Biochemist: The target is cytidine deaminase from Alphaproteobacteria: MTEEELVAMARDAALKAYAPYSNFHVGCAIESDNGEVVTGANMENACYRLGICAEQSALTTAQHRFGIDKVRRIAVAGGLRRDGHLAGTEVCTPCGGCRQAMLEAAHVSGADIEIICAGAAGPFTRHLISELLPHGFGPDNLEG

The starting antibody Fv, numbered sequentially along each chain, is: VH: EVQLQESGTELVKPGASVKISCKASGYTFASYGMHWVKQRPEQGLEWIGYIYPGLGFIKYNEKFKVKATLTADQSSSTAYMQLNSLTSEDSAVYFCKRQGFSSREGEYWGQGTTLTVSS VL: DIELTQSPSSLSASLGGKVTITCKASQDIKNNLGWYQHKPGKGPRLLIHYASKLAPGIPSRFRGSGSGRDYSFSISNLEGGDIATYYCLQYFSGQTFGGGTKLEIK

Predicted starting complex, target first:
């Protein structure tokens, strides 16, 4: 699967988000080490603590479908929904909680994970999850 | 600092078994994968497999799935590799390696265990 | 299994020179490739991860590049301390080392 195809799947998934409060729709596509792909989208809630990001939605599906130890690439895309399409050019990046969830998948799999971030259109940015969370909550923080 | 201390040099007879240890310190043992690598001069480096102690995931290189058994003891922070039915082809240096993502964290290697299988 | 074909198997070069080593994978490994330095009596040392990213503390005269199936590694301004065997490693699916390249400096 090409990078462009994976981002397109994330953009399509974003259109299935439940985002009535912000209208900011986020989709996520996760590719396994054998090319299987699952998707997720954000689900907002009036109680913001109960909202679920697209990345966590997709990761739970990945665990069910093939196991998070097989995750290799993740695309995240988002934008405002307008006339049935995503709009805007701002690149959507994972929040800190979602970065931590993806970092655990990297540790379990024994391999770093490429994160591709996109907006509704335009160029992508590319990161390793280890680069996006340089000072995040790590395994050593559980000692105590 | 992260340290991996392997068991010492082993001299064993063909057909026997050996259990090599890798004692970890300086990090949360349960939260990182431990890999095993075989080194022979003519064959170079070969990946044997890994164990993720906290979740009990174990993966083997298919070539070693019958030869090697990986275990871990969280209470002693020690990973183990048992090698069975030893032959001269099992004579090698065996390294344990704690996985790491090099952008922030280095990999950490044990000092190596030299195994010699001879009659 | 993913195979890595590493070339050449040995090299000889002069101090201050430059060498290039290649590694070809049997399939697209999506930049999941590292380069290691191995000296006798020591454990391997990671130099490059994710095809082109320097490991912590590794000088920029070590360089990796490539994508898909085809990867290259170079050392510029060769020093005596660079005498070693160099390996590529794929970690996309399982892990596989290349056959190694012995570097000698004259």
């Amino acid at each position: 699967m090409t990078e462009e195809e994976l981002v397109a799947m994330a953009r399509d998934a974003a259109l299935k988000a439940y985002a009535p409060y912000s209208n900011f729709h986020v989709g996520c596509a996760i590719e396994s080490d054998n090319g299987e792909v699952v998707t997720g989208a954000n689900m907002e809630n009036a109680c913001y603590r109960l909202g679920i990001c697209a990345e966590q939605s997709a990761l739970t599906t990945a665990q069910h479908r093939f196991g998070i130890d097989k995750v290799r690439r993740i695309a995240v895309a988002g934008g405002l929904r307008r006339d049935g399409h995503l709009a805007g050019t701002e690149v959507c990046t994972p929040c800190g909680g979602c970065r931590q969830a993806m970092l655990e998948a990297a540790h379990v799999s024994g391999a770093d994970i490429e994160i591709i971030c996109a907006g509704a259109a335009g160029p992508f940015t590319r990161h390793l999850i280890s680069e996006l969370l340089p000072h995040g909550f790590g395994p050593d923080n559980l000692e105590g | 600092e992260v340290q991996l201390q392997e068991s010492g040099t082993e001299l064993v007879k063909p057909g026997a078994s050996v259990k090599i240890s890798c004692k970890a310190s300086g990090y949360t043992f349960a939260s990182y994968g431990m890999h095993w690598v075989k080194q022979r001069p003519e064959q170079g480096l070969e990946w044997i497999g890994y164990i993720y102690p906290g979740l009990g995931f174990i993966k083997y290189n298919e070539k070693f799935k019958v030869k090697a058994t990986l275990t871990a003891d969280q209470s002693s922070s020690t990973a183990y590799m048992q090698l069975n039915s030893l032959t001269s082809e099992d004579s090698a240096v065996y390294f344990c390696k704690r996985q790491g993502f090099s952008s922030r964290e280095g990999e950490y290697w044990g000092q190596g265990t030299t195994l010699t299988v001879s009659s | 299994d993913i195979e890595l074909t590493q070339s050449p198997s040995s090299l000889s070069a002069s101090l201050g020179g430059k060498v290039t080593i290649t590694c070809k994978a049997s399939q697209d490994i999506k930049n999941n490739l590292g380069w290691y330095q191995h000296k006798p009596g020591k454990g391997p040392r990671l130099l490059i991860h994710y095809a082109s990213k320097l490991a912590p503390g590794i000088p920029s005269r070590f360089r990796g590049s490539g994508s898909g199936r085809d990867y290259s590694f170079s050392i510029s301004n060769l020093e005596g301390g660079d005498i070693a065997t160099y390996y590529c490693l794929q970690y996309f699916s399982g892990q596989t080392f290349g056959g190694g390249t012995k570097l000698e400096i004259k």

Structural biologist: Every structure and outcome we discuss is a prediction, not a laboratory measurement.

Biochemist: How does predicted affinity change with heavy-chain serine 31 to alanine, heavy-chain tyrosine 32 to tryptophan and light-chain serine 93 to glutamate?

Structural biologist: It falls sharply. Originally, heavy-chain Ser31 and Tyr32 in CDR-H1 rest against target Pro139, with Tyr32 also meeting target His107, while light-chain Ser93 grazes target Asp33. The variant has no reliable placement, so the starting sequence remains the working design.

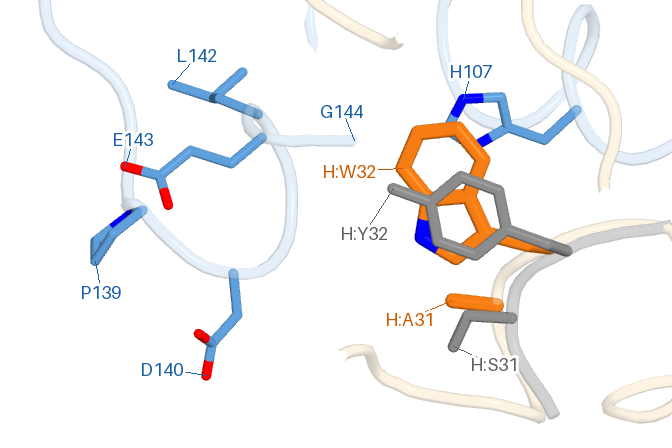
Heavy-chain serine 31 to alanine and tyrosine 32 to tryptophan, with old side chains gray, new ones orange and target residues, including His107 and Pro139, blue. Each close-up shows one of several predicted models, with close polar atoms joined by dashes; a bond that most other predictions lack is treated as absent in the text.

Biochemist: What is expected from heavy-chain glutamate 105 to phenylalanine, with light-chain tyrosine 50 to isoleucine and tyrosine 91 to asparagine?

Structural biologist: Binding is likely much impaired. Heavy-chain Glu105 only brushes target His107, but light-chain Tyr91 meets target Ala111, and light-chain Tyr50 hydrogen-bonds to target Glu114 and lies against Leu128. Isoleucine cannot make that bond, which may contribute, though the new contacts are uncertain.

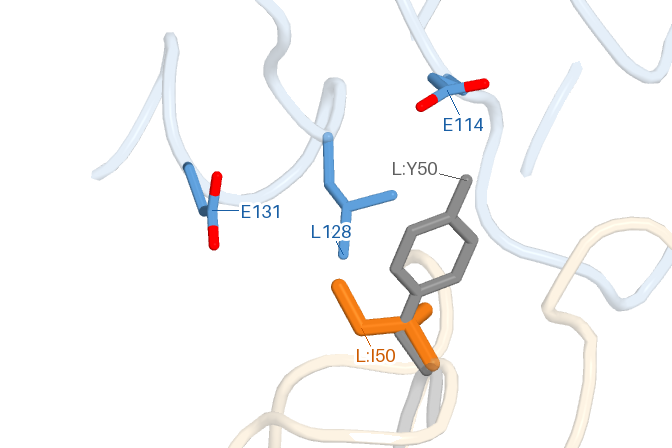
Light-chain tyrosine 50 to isoleucine, overlaid on the earlier pose beside target Glu114, Leu128 and Glu131.

Biochemist: Does heavy-chain tyrosine 27 to valine gain or lose affinity?

Structural biologist: It loses predicted affinity. This CDR-H1 tyrosine grazes target Asp140, whereas valine makes no lasting contact. Heavy-chain Gln99 switches its hydrogen bond from the backbone of target His107 to that of Gly110, light-chain Lys30 stops leaning on target Arg73, and heavy-chain Lys59 approaches the similarly charged target Lys70. The cost may therefore be indirect.

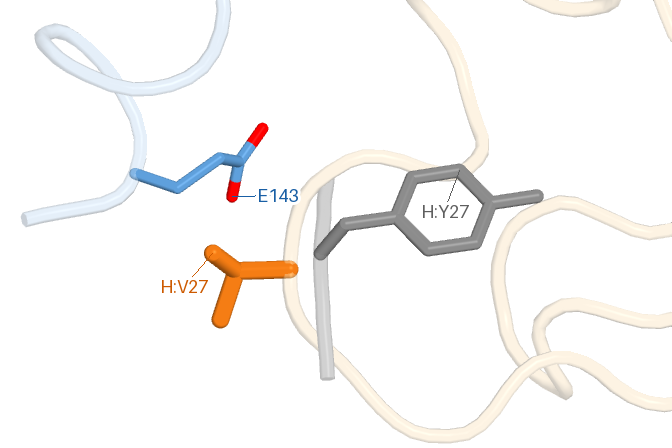
Heavy-chain tyrosine 27 to valine near target Glu143, with the earlier binder overlaid on the variant's pose.

Biochemist: Describe the effect of heavy-chain threonine 28 to valine and phenylalanine 101 to leucine, plus light-chain tyrosine 50 to valine.

Structural biologist: Predicted affinity drops steeply, and no dependable complex emerges. Valines cannot reproduce the hydrogen bonds from heavy-chain Thr28 to target Glu143 and from light-chain Tyr50 to target Glu114. In CDR-H3, Phe101 nestles against target Ala106, His107 and the Gly110 to Asp112 loop, which leucine might cover less well.

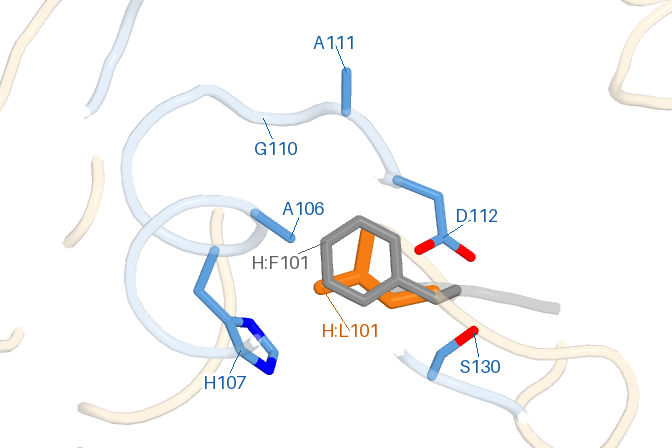
Heavy-chain phenylalanine 101 to leucine beside target Ala106, His107 and Asp112.

Biochemist: What is the expected outcome of heavy-chain serine 31 to glutamine and tyrosine 50 to tryptophan, with light-chain tyrosine 91 to tryptophan?

Structural biologist: Likely far weaker binding. Beforehand, heavy-chain Ser31 meets target Pro139, heavy-chain Tyr50 hydrogen-bonds to the backbone of target Val108, and light-chain Tyr91 meets target Ala111. Every replacement is larger, so crowding is plausible, but the variant's position is too uncertain to tell.

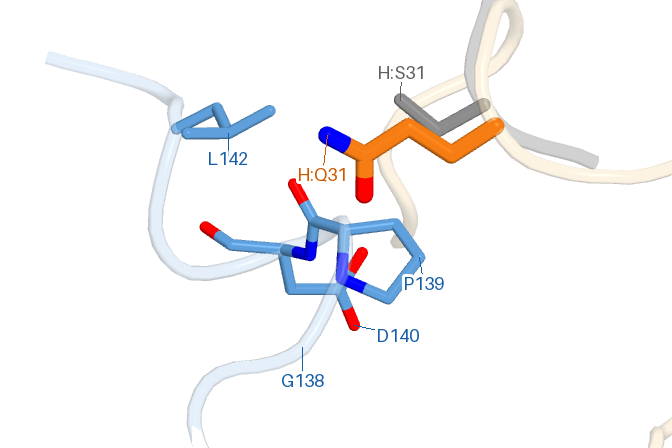
Heavy-chain serine 31 to glutamine, overlaid on the earlier pose near target Pro139 and Asp140.

Biochemist: Is affinity gained or lost with heavy-chain phenylalanine 57 to tyrosine, plus light-chain histidine 49 to asparagine and tyrosine 50 to aspartate?

Structural biologist: A large loss is predicted, with no settled pose. In the working design, heavy-chain Phe57 lies against target Val108, and light-chain His49, in the framework, makes no consistent contact. Aspartate at light-chain 50 might repel target Glu114, the tyrosine's former partner.

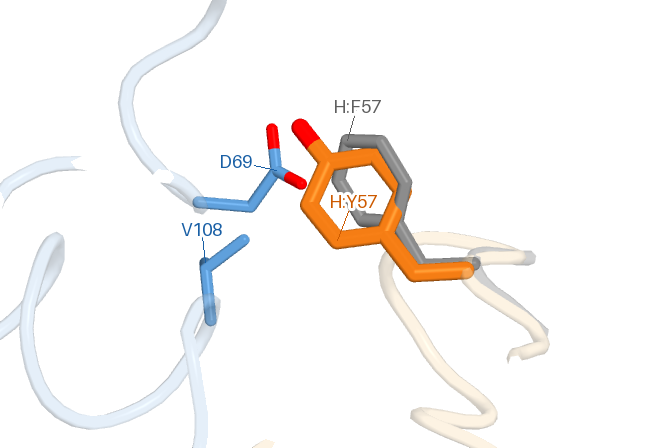
Heavy-chain phenylalanine 57 to tyrosine, overlaid on the earlier pose near target Asp69 and Val108.

Biochemist: How does affinity respond to heavy-chain threonine 28 to leucine and phenylalanine 101 to tyrosine, with light-chain phenylalanine 92 to tyrosine?

Structural biologist: Predicted affinity falls a long way. Leucine cannot keep the threonine's hydrogen bond to target Glu143. The tyrosines add hydroxyls where rings already fit closely: heavy-chain Phe101 around target His107, and light-chain Phe92 against target Asp33 and Arg72. No trustworthy pose shows which change matters.

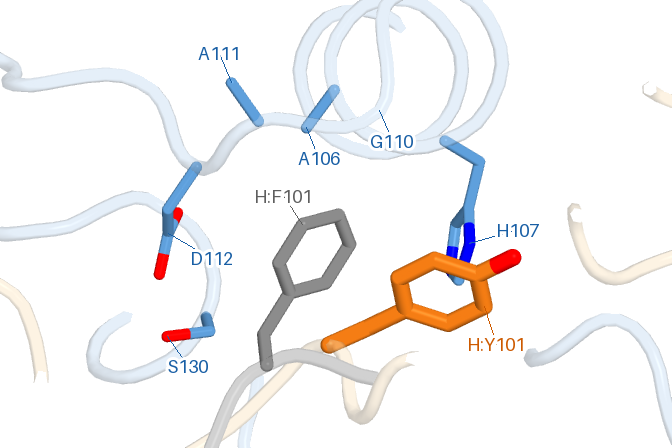
Heavy-chain phenylalanine 101 to tyrosine, overlaid on the earlier pose beside target His107, Ala111 and Asp112.

Biochemist: What should we expect from heavy-chain tyrosine 52 to phenylalanine, with light-chain lysine 30 to arginine and phenylalanine 92 to leucine?

Structural biologist: Binding is likely far poorer, and the geometry is unresolved. Heavy-chain Tyr52, which meets target Val108, loses its hydroxyl. Light-chain 30 stays positive where it neighbours target Arg73, and light-chain 92 loses the ring lying against target Asp33 and Arg72. These effects cannot be separated.

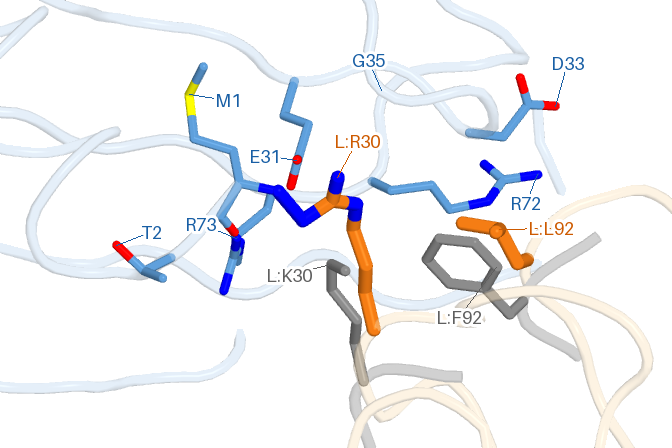
Light-chain lysine 30 to arginine and phenylalanine 92 to leucine near target Asp33, Arg72 and Arg73.

Biochemist: Does heavy-chain serine 102 to glycine gain or lose affinity?

Structural biologist: It gains predicted affinity and becomes the working design. This CDR-H3 serine has no persistent contact, while glycine lightly touches target Asp112 and Ser130. Heavy-chain Tyr52 also picks up target His107. Glycine's small size and backbone freedom may let the loop settle closer.

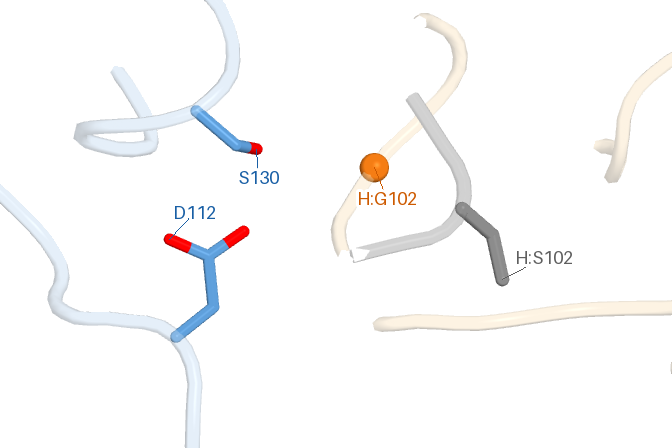
Heavy-chain serine 102 to glycine beside target Asp112 and Ser130.

Biochemist: Describe the change with light-chain tyrosine 91 to aspartate.

Structural biologist: Predicted affinity falls sharply, and the variant cannot be placed reliably. This CDR-L3 tyrosine now only skims target Arg72 and Ala111, so its contacts do not explain such a large loss.

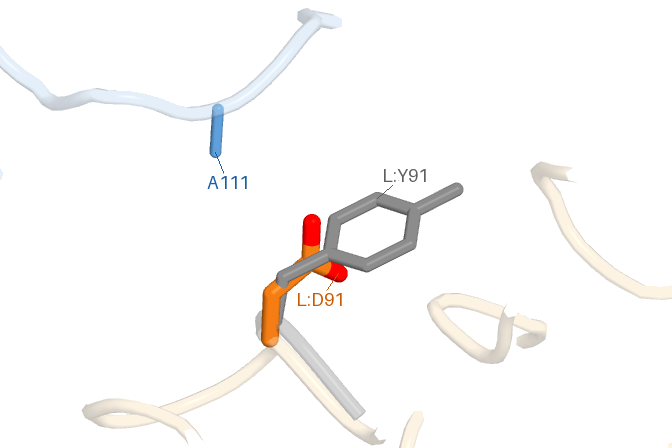
Light-chain tyrosine 91 to aspartate, overlaid on the earlier pose near target Ala111.

Biochemist: What is expected of light-chain asparagine 32 to phenylalanine?

Structural biologist: Binding is likely improved, and the mutation joins heavy-chain Gly102 in the working design. The CDR-L1 asparagine hardly reaches target Asp112, whereas phenylalanine lies against target Arg72, on a strand. Aromatic rings pair well with arginine, which may outweigh the loss of heavy-chain Gln99's hydrogen bond to the backbone of target His107.

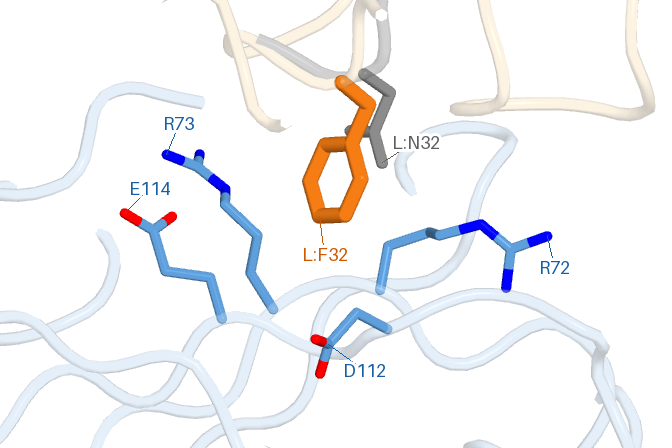
Light-chain asparagine 32 to phenylalanine near target Arg72, Arg73 and Asp112.

Biochemist: Do heavy-chain phenylalanine 57 to leucine and arginine 104 to serine, with light-chain phenylalanine 32 to tyrosine, bring a gain or a loss?

Structural biologist: A large predicted loss, in a different pose. Heavy-chain 57 trades target Asp69 and Val108 for a faint touch on His127, and heavy-chain 104 lets go of target Pro134. Light-chain 32 moves from target Arg72 to Leu103, Asp112, Ile129 and Ser130. No single mutation can be blamed.

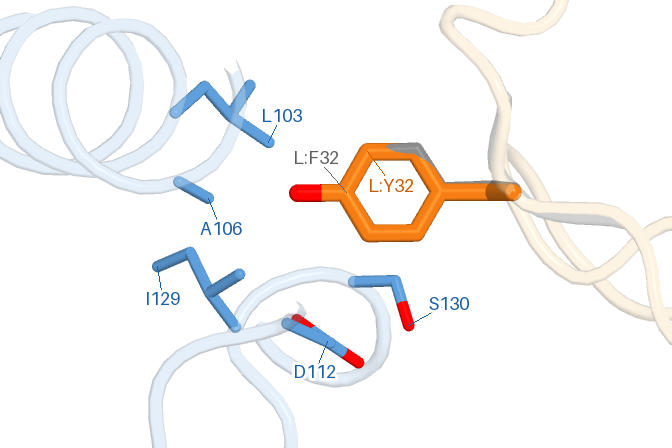
Light-chain phenylalanine 32 to tyrosine near target Leu103, Asp112 and Ile129, with the earlier binder overlaid on the variant's pose.

Biochemist: How does affinity change with heavy-chain alanine 30 to serine and tyrosine 52 to aspartate, plus light-chain lysine 53 to arginine?

Structural biologist: Predicted affinity drops greatly, leaving no clear arrangement. Heavy-chain Ala30 only grazes target Pro139, but heavy-chain Tyr52 covers target His107 and Val108, a patch that may suit a short, charged aspartate poorly. Arginine could also disturb light-chain Lys53's fit against target Leu128 and its salt bridge with Glu131.

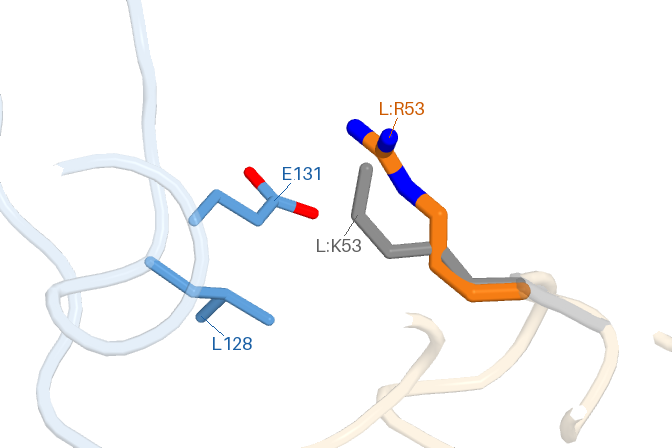
Light-chain lysine 53 to arginine, overlaid on the earlier pose beside target Leu128 and Glu131.

Biochemist: What is the expected result of heavy-chain tyrosine 52 to histidine?

Structural biologist: Binding is likely much weaker. The antibody sits differently, with this CDR-H2 residue leaving target His107 and Val108 to meet Thr125 and His127 and hydrogen-bond to the Arg126 backbone. In this sequence, the smaller, more polar ring may be insufficient to hold the original orientation.

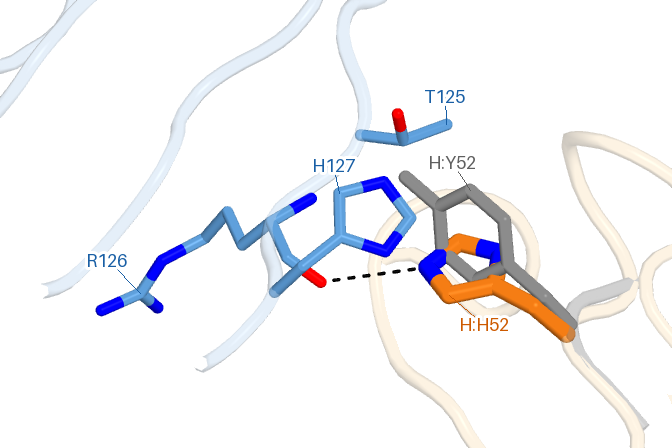
Heavy-chain tyrosine 52 to histidine near target Thr125, Arg126 and His127, with the earlier binder overlaid on the variant's pose.

Biochemist: Does heavy-chain phenylalanine 57 to arginine gain or lose affinity?

Structural biologist: It loses heavily in the prediction. The pose changes, and this CDR-H2 position exchanges target Asp69 and Val108 for Phe137. Although target Asp69 offers an opposite charge, a nonpolar ring against Val108 appears more valuable.

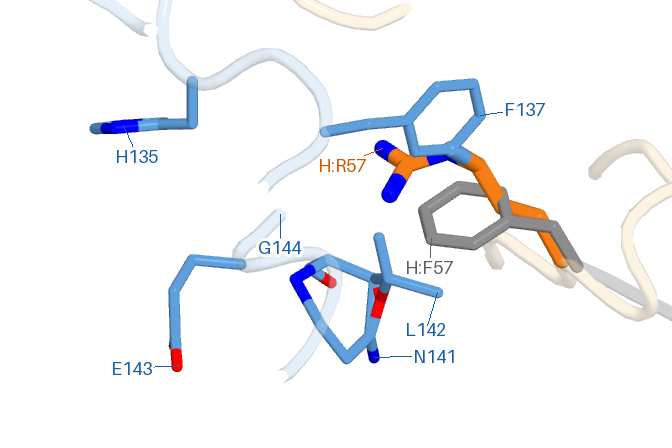
Heavy-chain phenylalanine 57 to arginine near target His135 and Phe137, with the earlier binder overlaid on the variant's pose.

Biochemist: Describe the effect of heavy-chain glutamine 99 to glutamate.

Structural biologist: Predicted affinity falls steeply, with no credible placement. This CDR-H3 glutamine rests against target Gly110. Glutamate has a similar shape but is negative and lacks the amide's hydrogen-bond donor, probably a poor match for the target's backbone carbonyls.

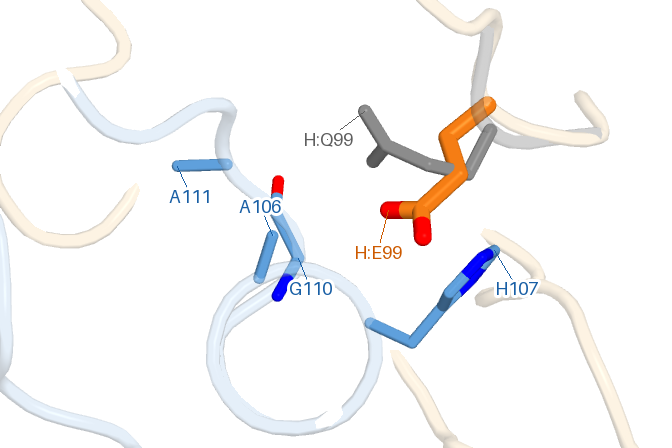
Heavy-chain glutamine 99 to glutamate, overlaid on the earlier pose near target His107 and Gly110.

Biochemist: What is expected from heavy-chain tyrosine 52 to histidine, with light-chain tyrosine 91 to aspartate and glutamine 95 to arginine?

Structural biologist: Binding is likely improved, and all three are kept. Light-chain Gln95 only brushes target Gly110, whereas arginine hydrogen-bonds to its backbone. Light-chain Asp91 replaces faint contacts with a hydrogen bond from its own backbone to target Arg72. Heavy-chain His52 gives up target Val108 but retains His107, which heavy-chain Leu55 now meets too, and heavy-chain Lys59 escapes the like charge of target Arg72.

The histidine and aspartate mutations are each strongly unfavorable alone. The arginine may anchor a pose that accommodates them, but no step isolates it.

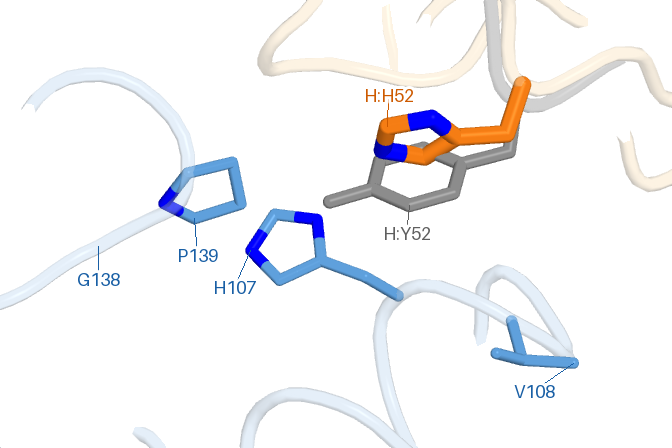
Heavy-chain tyrosine 52 to histidine beside target His107, Val108 and Pro139.

Biochemist: Which design is best overall?

Structural biologist: The one carrying heavy-chain His52 and Gly102 with light-chain Phe32, Asp91 and Arg95. It has a confidently modelled interface and is predicted to bind far better than the start: VH: EVQLQESGTELVKPGASVKISCKASGYTFASYGMHWVKQRPEQGLEWIGYIHPGLGFIKYNEKFKVKATLTADQSSSTAYMQLNSLTSEDSAVYFCKRQGFGSREGEYWGQGTTLTVSS VL: DIELTQSPSSLSASLGGKVTITCKASQDIKNFLGWYQHKPGKGPRLLIHYASKLAPGIPSRFRGSGSGRDYSFSISNLEGGDIATYYCLQDFSGRTFGGGTKLEIK

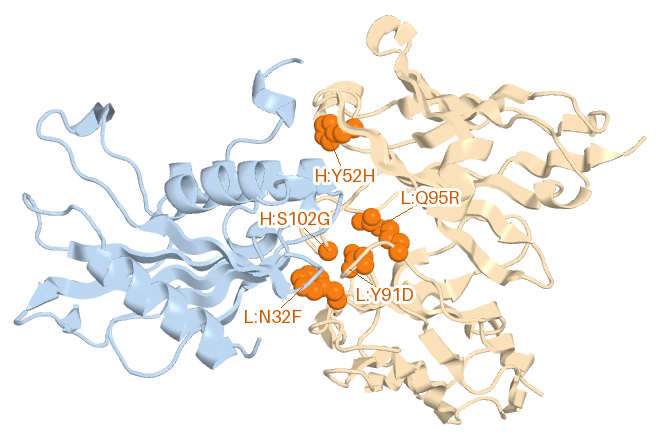
The whole final complex, with the target pale blue, the binder pale orange and side chains that differ from the start as orange spheres.

Biochemist: What does this target want from a binder?

Structural biologist: The predictions favor rings and nonpolar side chains around the target helix bearing His107 and Val108, supplied by heavy-chain Tyr32, Tyr50, His52, Leu55, Phe57 and Phe101, with a small residue at heavy-chain 102. They also favor hydrogen-bond donors facing the target's backbone: heavy-chain Tyr50 at target His107, heavy-chain Gln99 and light-chain Arg95 at target Gly110, and heavy-chain Arg104 at target Leu133 and Pro134.

Elsewhere, aromatic light-chain Phe32 and Phe92 suit target Arg72, and light-chain Tyr50 hydrogen-bonds to target Glu114. Light-chain Lys53 and heavy-chain Lys59 supply positive partners for target Glu131 and Asp69, respectively.

The predictions disfavor valine at heavy-chain 27, arginine at heavy-chain 57, glutamate at heavy-chain 99 and most replacements of several contact residues at once. Heavy-chain His52 and light-chain Asp91 are favored only in combination with each other and light-chain Arg95, so carry those three as a set.